Engineer: The target is a YceI family protein from Rhodococcus.

Its sequence is: MTEYSLDPATAELRFRARGLWGALPVSGNFGQASGRLTLQKEATGTIEIRIDAASVDTGNTLRDRHLRAEDFLHTSVFPTITFLGDVSSARGGFRLTGLLTVRGRAVPHTLEVTSSEDGQTIIGLASTTIDLNSFDIFPPLRMTRRDVRLTLRGSFRSE

The starting design, a 73-residue minibinder, is: MNTEEKIASIFKLGIRLIKEAKDPKIKKIYVYFTIPIAILINDAYGEMLSKDPELPALVDEIFDLESEFLKSQ

What is the site like?

Analyst: It centers on the target's stretch from Asn60 to Asp71, partly helical and rich in polar side chains, alongside hydrophobic loop residues: Leu20, Trp21, Pro140, Leu141 and Met143. The binder meets it with helices 2 and 4. All structures here are computed rather than measured, as is every verdict on whether a mutation strengthens, weakens or maintains binding.

Engineer: With the starting design as the running best, what does Tyr32→Phe/Ala38→Ile/Ile39→Ala do in binder helix 2?

Analyst: That mutant scores far below the start. Originally, binder Tyr32 hydrogen-bonds to target Asp71, and binder Ile39 lies against target Leu62, Arg63 and His66, while position 38 only grazes the site. Losing the hydroxyl and most of the isoleucine side chain could be costly, but the mutant cannot be placed reliably, so its contacts are unknown.

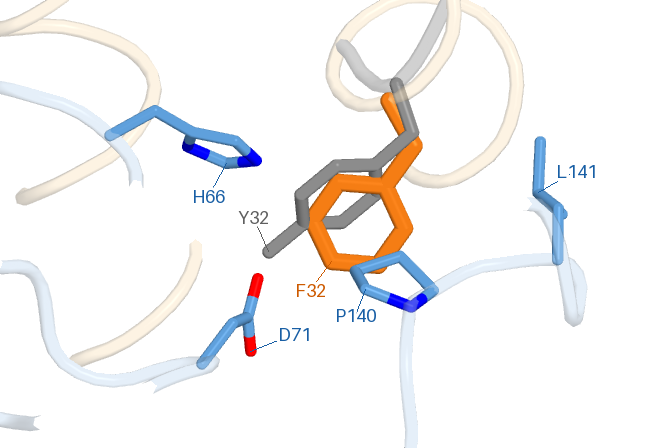
Tyr32→Phe is overlaid on the earlier pose near target His66, Asp71, Pro140 and Leu141, with the old side chain gray, the new one orange and target residues blue. The close-ups each come from a single predicted structure, whose polar contacts are dashed; the description keeps to bonds found in a majority of the models.

Engineer: What about Pro36→Phe/Ile39→Ser/Asn42→Leu, in the same helix?

Analyst: It is computed to be strongly unfavorable, and the binder sits differently. Positions 36 and 39 leave their former partners for target Leu20. Binder Asn42 had hydrogen bonds to target Asn60 and Thr61, whereas leucine offers only a backbone bond to Asn60. Serine may be too small to replace isoleucine, though the three effects cannot be separated.

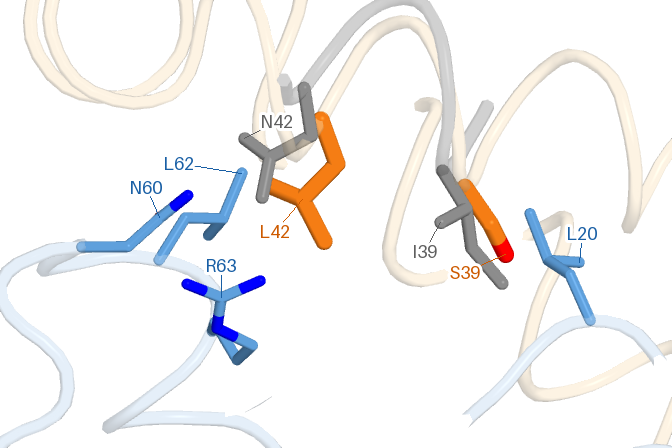
Ile39→Ser/Asn42→Leu is shown with target Leu20, Asn60, Leu62 and Arg63, the old binder overlaid on the new pose.

Engineer: And Phe33→Ile alone, also in helix 2?

Analyst: It scores below the running best. The phenylalanine rests against target Trp21 and Leu141, while isoleucine loses the tryptophan and hardly reaches the leucine. The ring's reach probably lets it span those two hydrophobic loop residues.

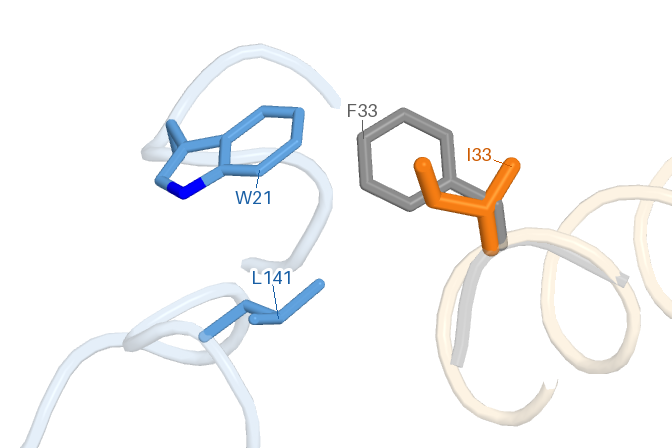
Phe33→Ile appears beside target Trp21 and Leu141.

Engineer: How does Glu66→Lys in helix 4 fare?

Analyst: It scores far above the start and becomes the running best. The glutamate hydrogen-bonds to target His66 but puts a negative charge near target Asp71. Lysine keeps the hydrogen bond and forms a salt bridge with that aspartate. Turning repulsion into attraction is the likely reason for the gain.

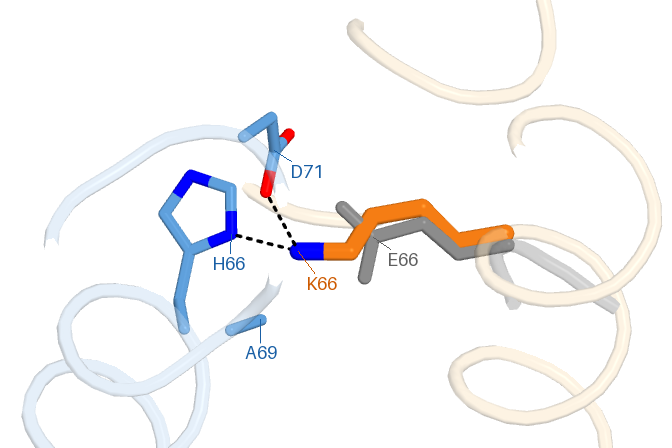
Glu66→Lys is drawn with target His66, Ala69 and Asp71.

Engineer: From there, what comes of Leu40→Ile/Lys66→Ile/Ser67→Asn, across helices 2 and 4?

Analyst: The combination is computed to be highly unfavorable. Binder Leu40 and Ser67 make only glancing contact beforehand, so suspicion falls on position 66, where isoleucine can supply neither the hydrogen bond nor the salt bridge. No dependable pose emerges to confirm that.

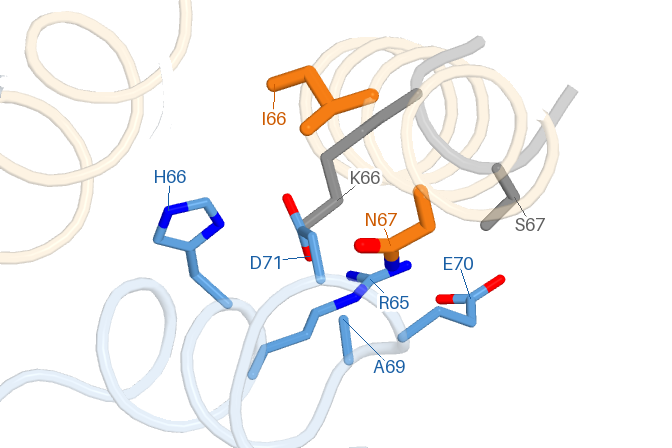
Lys66→Ile/Ser67→Asn is superimposed on the earlier pose near target His66, Glu70 and Asp71.

Engineer: And Ile35→Gln/Asp60→Thr/Phe63→Trp, in those same helices?

Analyst: This mutant scores far below the running best. Position 35 largely withdraws from target His66, and the tryptophan keeps target Leu62 and Arg65 but loses that histidine. Binder Lys66 also loses its hydrogen bond to it, and threonine gives up the aspartate's salt bridge to target Arg65. Loosening the cluster around the histidine plausibly contributes.

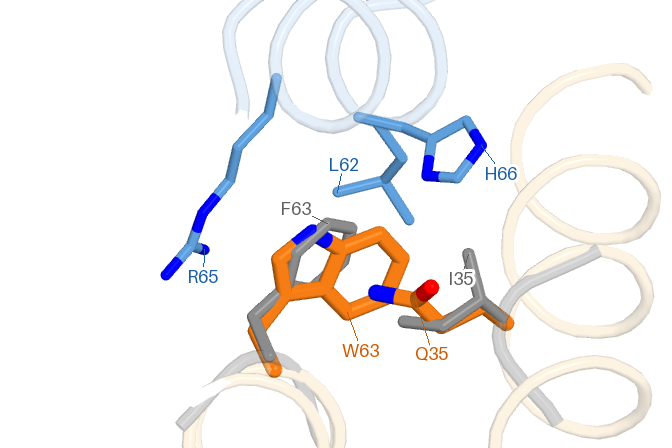
Ile35→Gln/Phe63→Trp is shown with target Leu62, Arg65 and His66.

Engineer: What does Ser9→Phe/Pro36→Glu/Pro56→Lys do, in helices 1, 2 and 4?

Analyst: It is computed to be favorable, so all three join Lys66 in the running best. Binder Glu36 keeps the proline's contact with target Met143 and adds target Leu20. Elsewhere, binder Lys66 settles against target His66, and binder Ile29 gains target Leu141 as binder Tyr32 loses it. Positions 9 and 56 have no lasting target contact before or after. Replacing prolines, which lack a backbone hydrogen-bond donor, may steady the helices, but no single mutation can be credited.

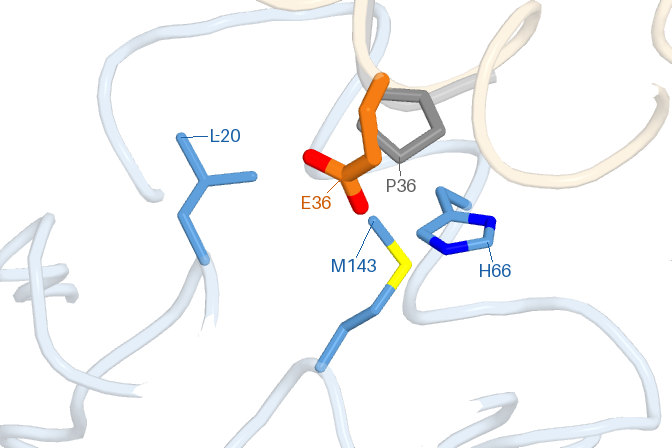
Pro36→Glu appears with target Leu20, His66 and Met143.

Engineer: What about Asn42→Gln in helix 2?

Analyst: It scores about level with the running best and is not kept. The longer amide still lies against target Asn60 and Leu62 and hydrogen-bonds to target Thr61. Its hydrogen bond to Asn60 is gone, suggesting that this bond is dispensable.

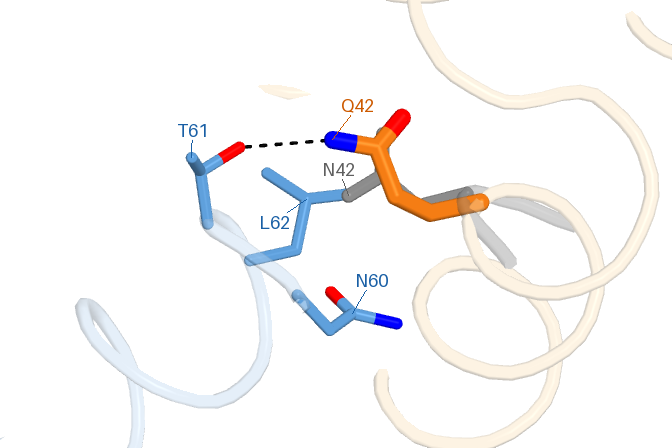
Asn42→Gln is drawn beside target Asn60, Thr61 and Leu62.

Engineer: And Ala44→Lys, further along that helix?

Analyst: It is computed to be roughly neutral, so alanine stays. Neither side chain makes sustained contact with the target, which probably explains why the added charge matters little.

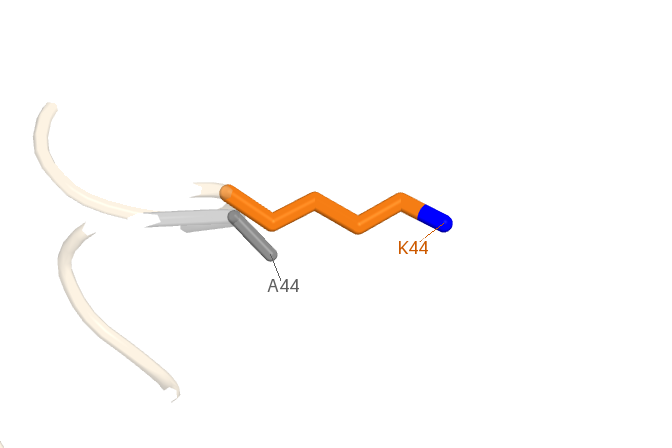
Ala44→Lys is shown with no target residue near enough to draw.

Engineer: How does Tyr32→Leu/Asp60→Glu/Leu70→Ile, spanning helices 2 and 4, compare?

Analyst: It scores below the running best. Leucine at 32 abandons target His66 and Asp71, hydrogen bond included, and lies against target Pro140, Leu141 and Met143. Binder Lys28, Ile29 and Phe33 each lose some contact with that loop. The glutamate preserves the salt bridge to target Arg65, and the isoleucine still meets target Glu70 and Asp71, making position 32 the likeliest cause.

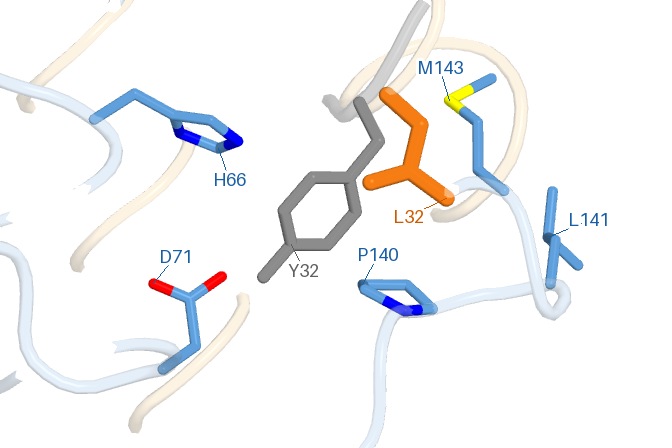
Tyr32→Leu appears among target His66, Asp71, Pro140, Leu141 and Met143.

Engineer: What happens with Asn42→Leu/Asp43→Leu in helix 2, together with Leu70→Tyr?

Analyst: That is computed to be strongly unfavorable. The leucines give up hydrogen bonds to target Asn60 and Thr61, and binder Tyr32 no longer nestles against target Asp71. The new tyrosine keeps its predecessor's contacts and adds a hydrogen bond to target Arg103, apparently without compensating. This polar edge seems to need polar partners.

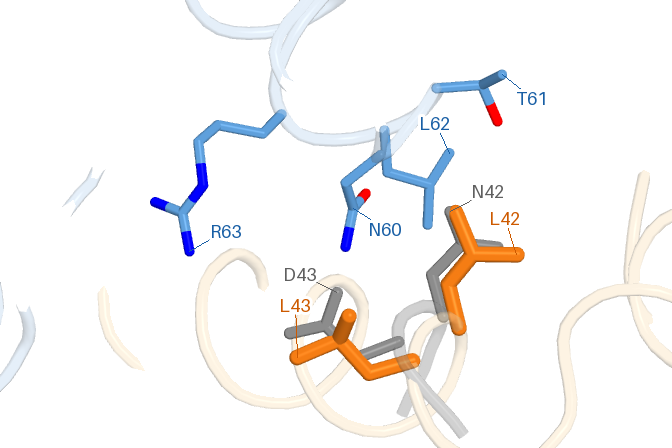
Asn42→Leu/Asp43→Leu is shown with target Asn60, Thr61, Leu62 and Arg63.

Engineer: And Leu49→Met in helix 3?

Analyst: It scores much the same as the running best and is not carried forward. Either hydrophobic side chain merely brushes target Leu62. Binder Lys66 loses its close fit against target His66, at no evident cost.

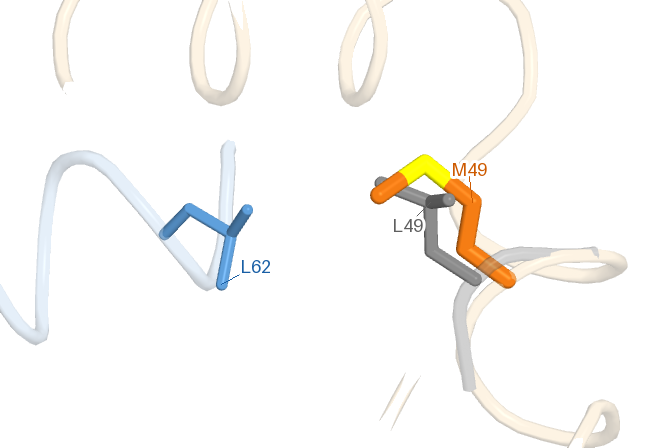
Leu49→Met is drawn near target Leu62.

Engineer: What about Lys28→Val/Asp60→Gln/Ser67→Tyr, in helices 2 and 4?

Analyst: The set is computed to be about neutral, leaving the running best unchanged. Valine keeps target Leu141 but loses Pro140, and position 67 gives up a faint contact with target Glu70. Binder Lys66 sits less snugly against target Asp71. Glutamine replaces the salt bridge to target Arg65 with a hydrogen bond, so an uncharged polar partner may suffice there.

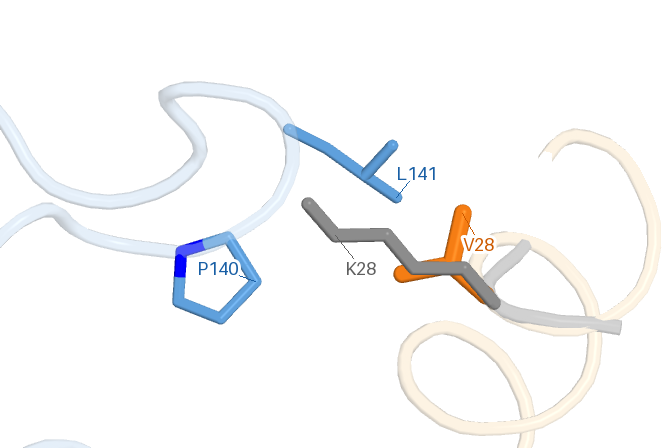
Lys28→Val appears beside target Pro140 and Leu141.

Engineer: How does Ile39→Leu/Phe63→Tyr/Leu70→Phe do?

Analyst: It scores far below the running best. Contacts at the mutated positions do not explain this, since all three keep their partners. Elsewhere, binder Tyr32 loses packing against target His66 and Asp71, and binder Asn42 loses its hydrogen bond to target Thr61. Similar chemistry in a different shape may disturb the neighbors.

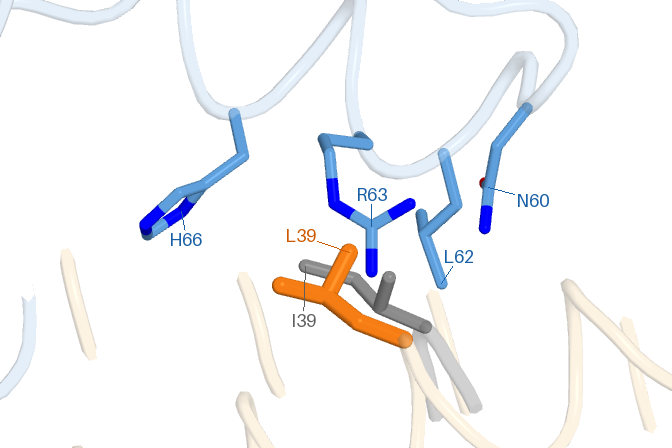
Ile39→Leu is shown with target Asn60, Leu62, Arg63 and His66.

Engineer: And Asp60→Leu/Phe63→Leu/Leu70→Ile, all in helix 4?

Analyst: This one is computed to be unfavorable. Leucine at 60 cannot form the salt bridge to target Arg65, and leucine at 63 meets target Leu62 instead of Arg65 and His66. Position 70 keeps its contacts. A flat ring may suit the planar arginine and histidine groups better than a branched side chain does.

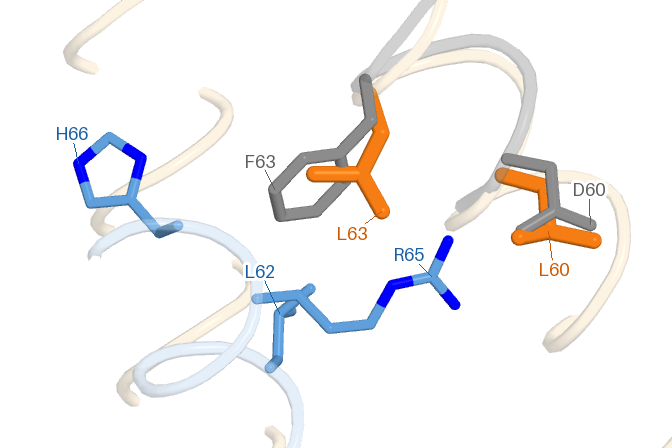
Asp60→Leu/Phe63→Leu is drawn with target Leu62, Arg65 and His66.

Engineer: What does Asn42→Glu/Phe63→Tyr/Lys66→Tyr give?

Analyst: A mutant that scores below the running best. Binder Tyr66 hydrogen-bonds to target His66 and Asp71 but lacks the charge for a salt bridge. Binder Tyr63 loses the histidine, while binder Glu42 now bonds to the backbone of target Thr61 and Leu62. Binder Lys28 and Ile29 also let go of the target loop. The new hydrogen bonds seemingly fail to offset these losses.

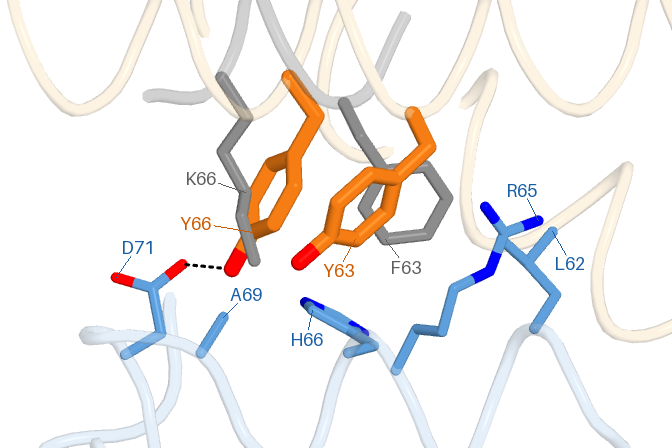
Phe63→Tyr/Lys66→Tyr appears with target Leu62, Arg65, His66, Ala69 and Asp71.

Engineer: And Tyr32→Asn/Asn42→Gln/Phe63→Met?

Analyst: It is computed to be unfavorable. The short asparagine retains only target Pro140, and methionine only target Arg65, so both lose target His66. Binder Glu47 gains a hydrogen bond to target Thr61. Since glutamine at 42 is neutral alone and keeps the hydrogen bonds here, removing the aromatic rings is the more plausible cause.

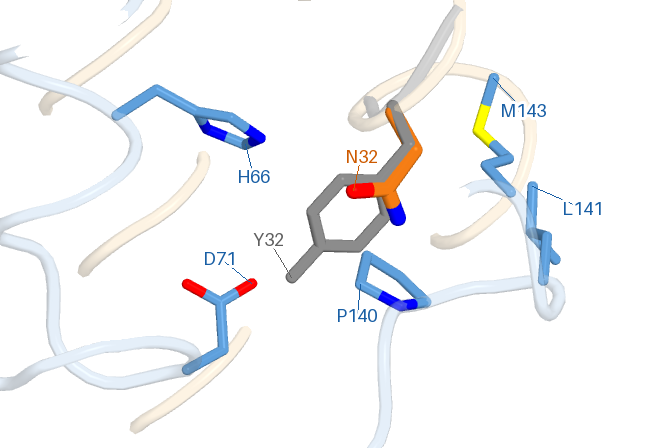
Tyr32→Asn is shown among target His66, Asp71, Pro140, Leu141 and Met143.

Engineer: What about Val59→Gln/Asp60→Trp/Phe63→Asp in helix 4?

Analyst: It scores far below the running best. Glutamine scarcely reaches target Leu62, where valine fits closely, and tryptophan finds no stable partner. Binder Asp63 takes over the salt bridge to target Arg65 but loses the ring's packing against that residue and target His66. A relocated charge pair apparently cannot replace the hydrophobic surface.

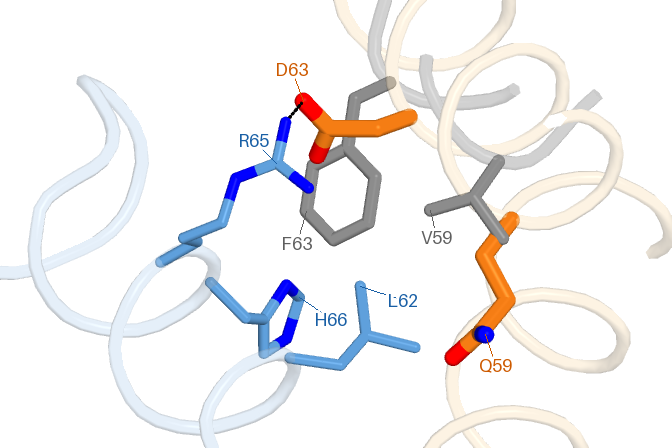
Val59→Gln/Phe63→Asp is drawn beside target Leu62, Arg65 and His66.

Engineer: Which design is best overall?

Analyst: The one carrying Ser9→Phe/Pro36→Glu/Pro56→Lys/Glu66→Lys. It scores far above the start, and its interface is predicted with confidence.

Its sequence is: MNTEEKIAFIFKLGIRLIKEAKDPKIKKIYVYFTIEIAILINDAYGEMLSKDPELKALVDEIFDLKSEFLKSQ

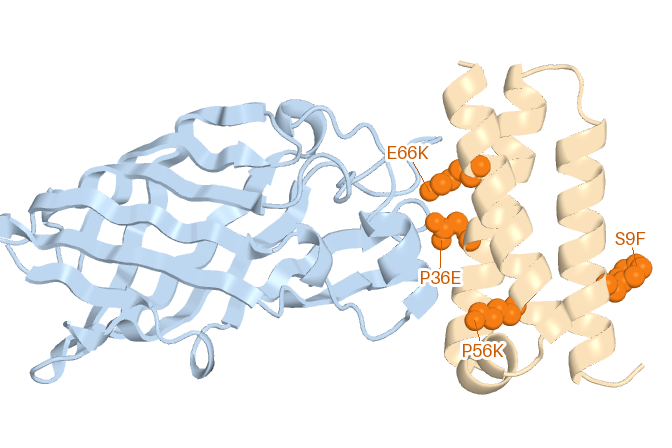
The whole final complex shows the target in pale blue and the binder in pale orange, with side chains that differ from the start as orange spheres.

Engineer: So what does this target want from a binder?

Analyst: The predictions most clearly favor lysine at binder position 66, pairing with target Asp71, and phenylalanine at 33, spanning target Trp21 and Leu141. Single mutations support both.

The remaining evidence comes mostly from combined mutations and is less certain. It favors surrounding target His66 with binder Tyr32, Ile35, Ile39 and Phe63, with the tyrosine also hydrogen-bonding to target Asp71. Hydrophobic binder Val59 and Leu70 flank that group. Polar side chains are preferred at binder positions 42 and 43, facing target Asn60 and Thr61, and at 60, facing target Arg65. Replacing the binder's helical prolines at 36 and 56 is favored as a package with Phe9, while positions 44 and 49 tolerate the substitutions tried.

For predicted binding, avoid a negative charge at binder position 66, leucines across the polar edge, and loss of the aromatic rings. Even conservative swaps around the target's histidine can be costly in combination.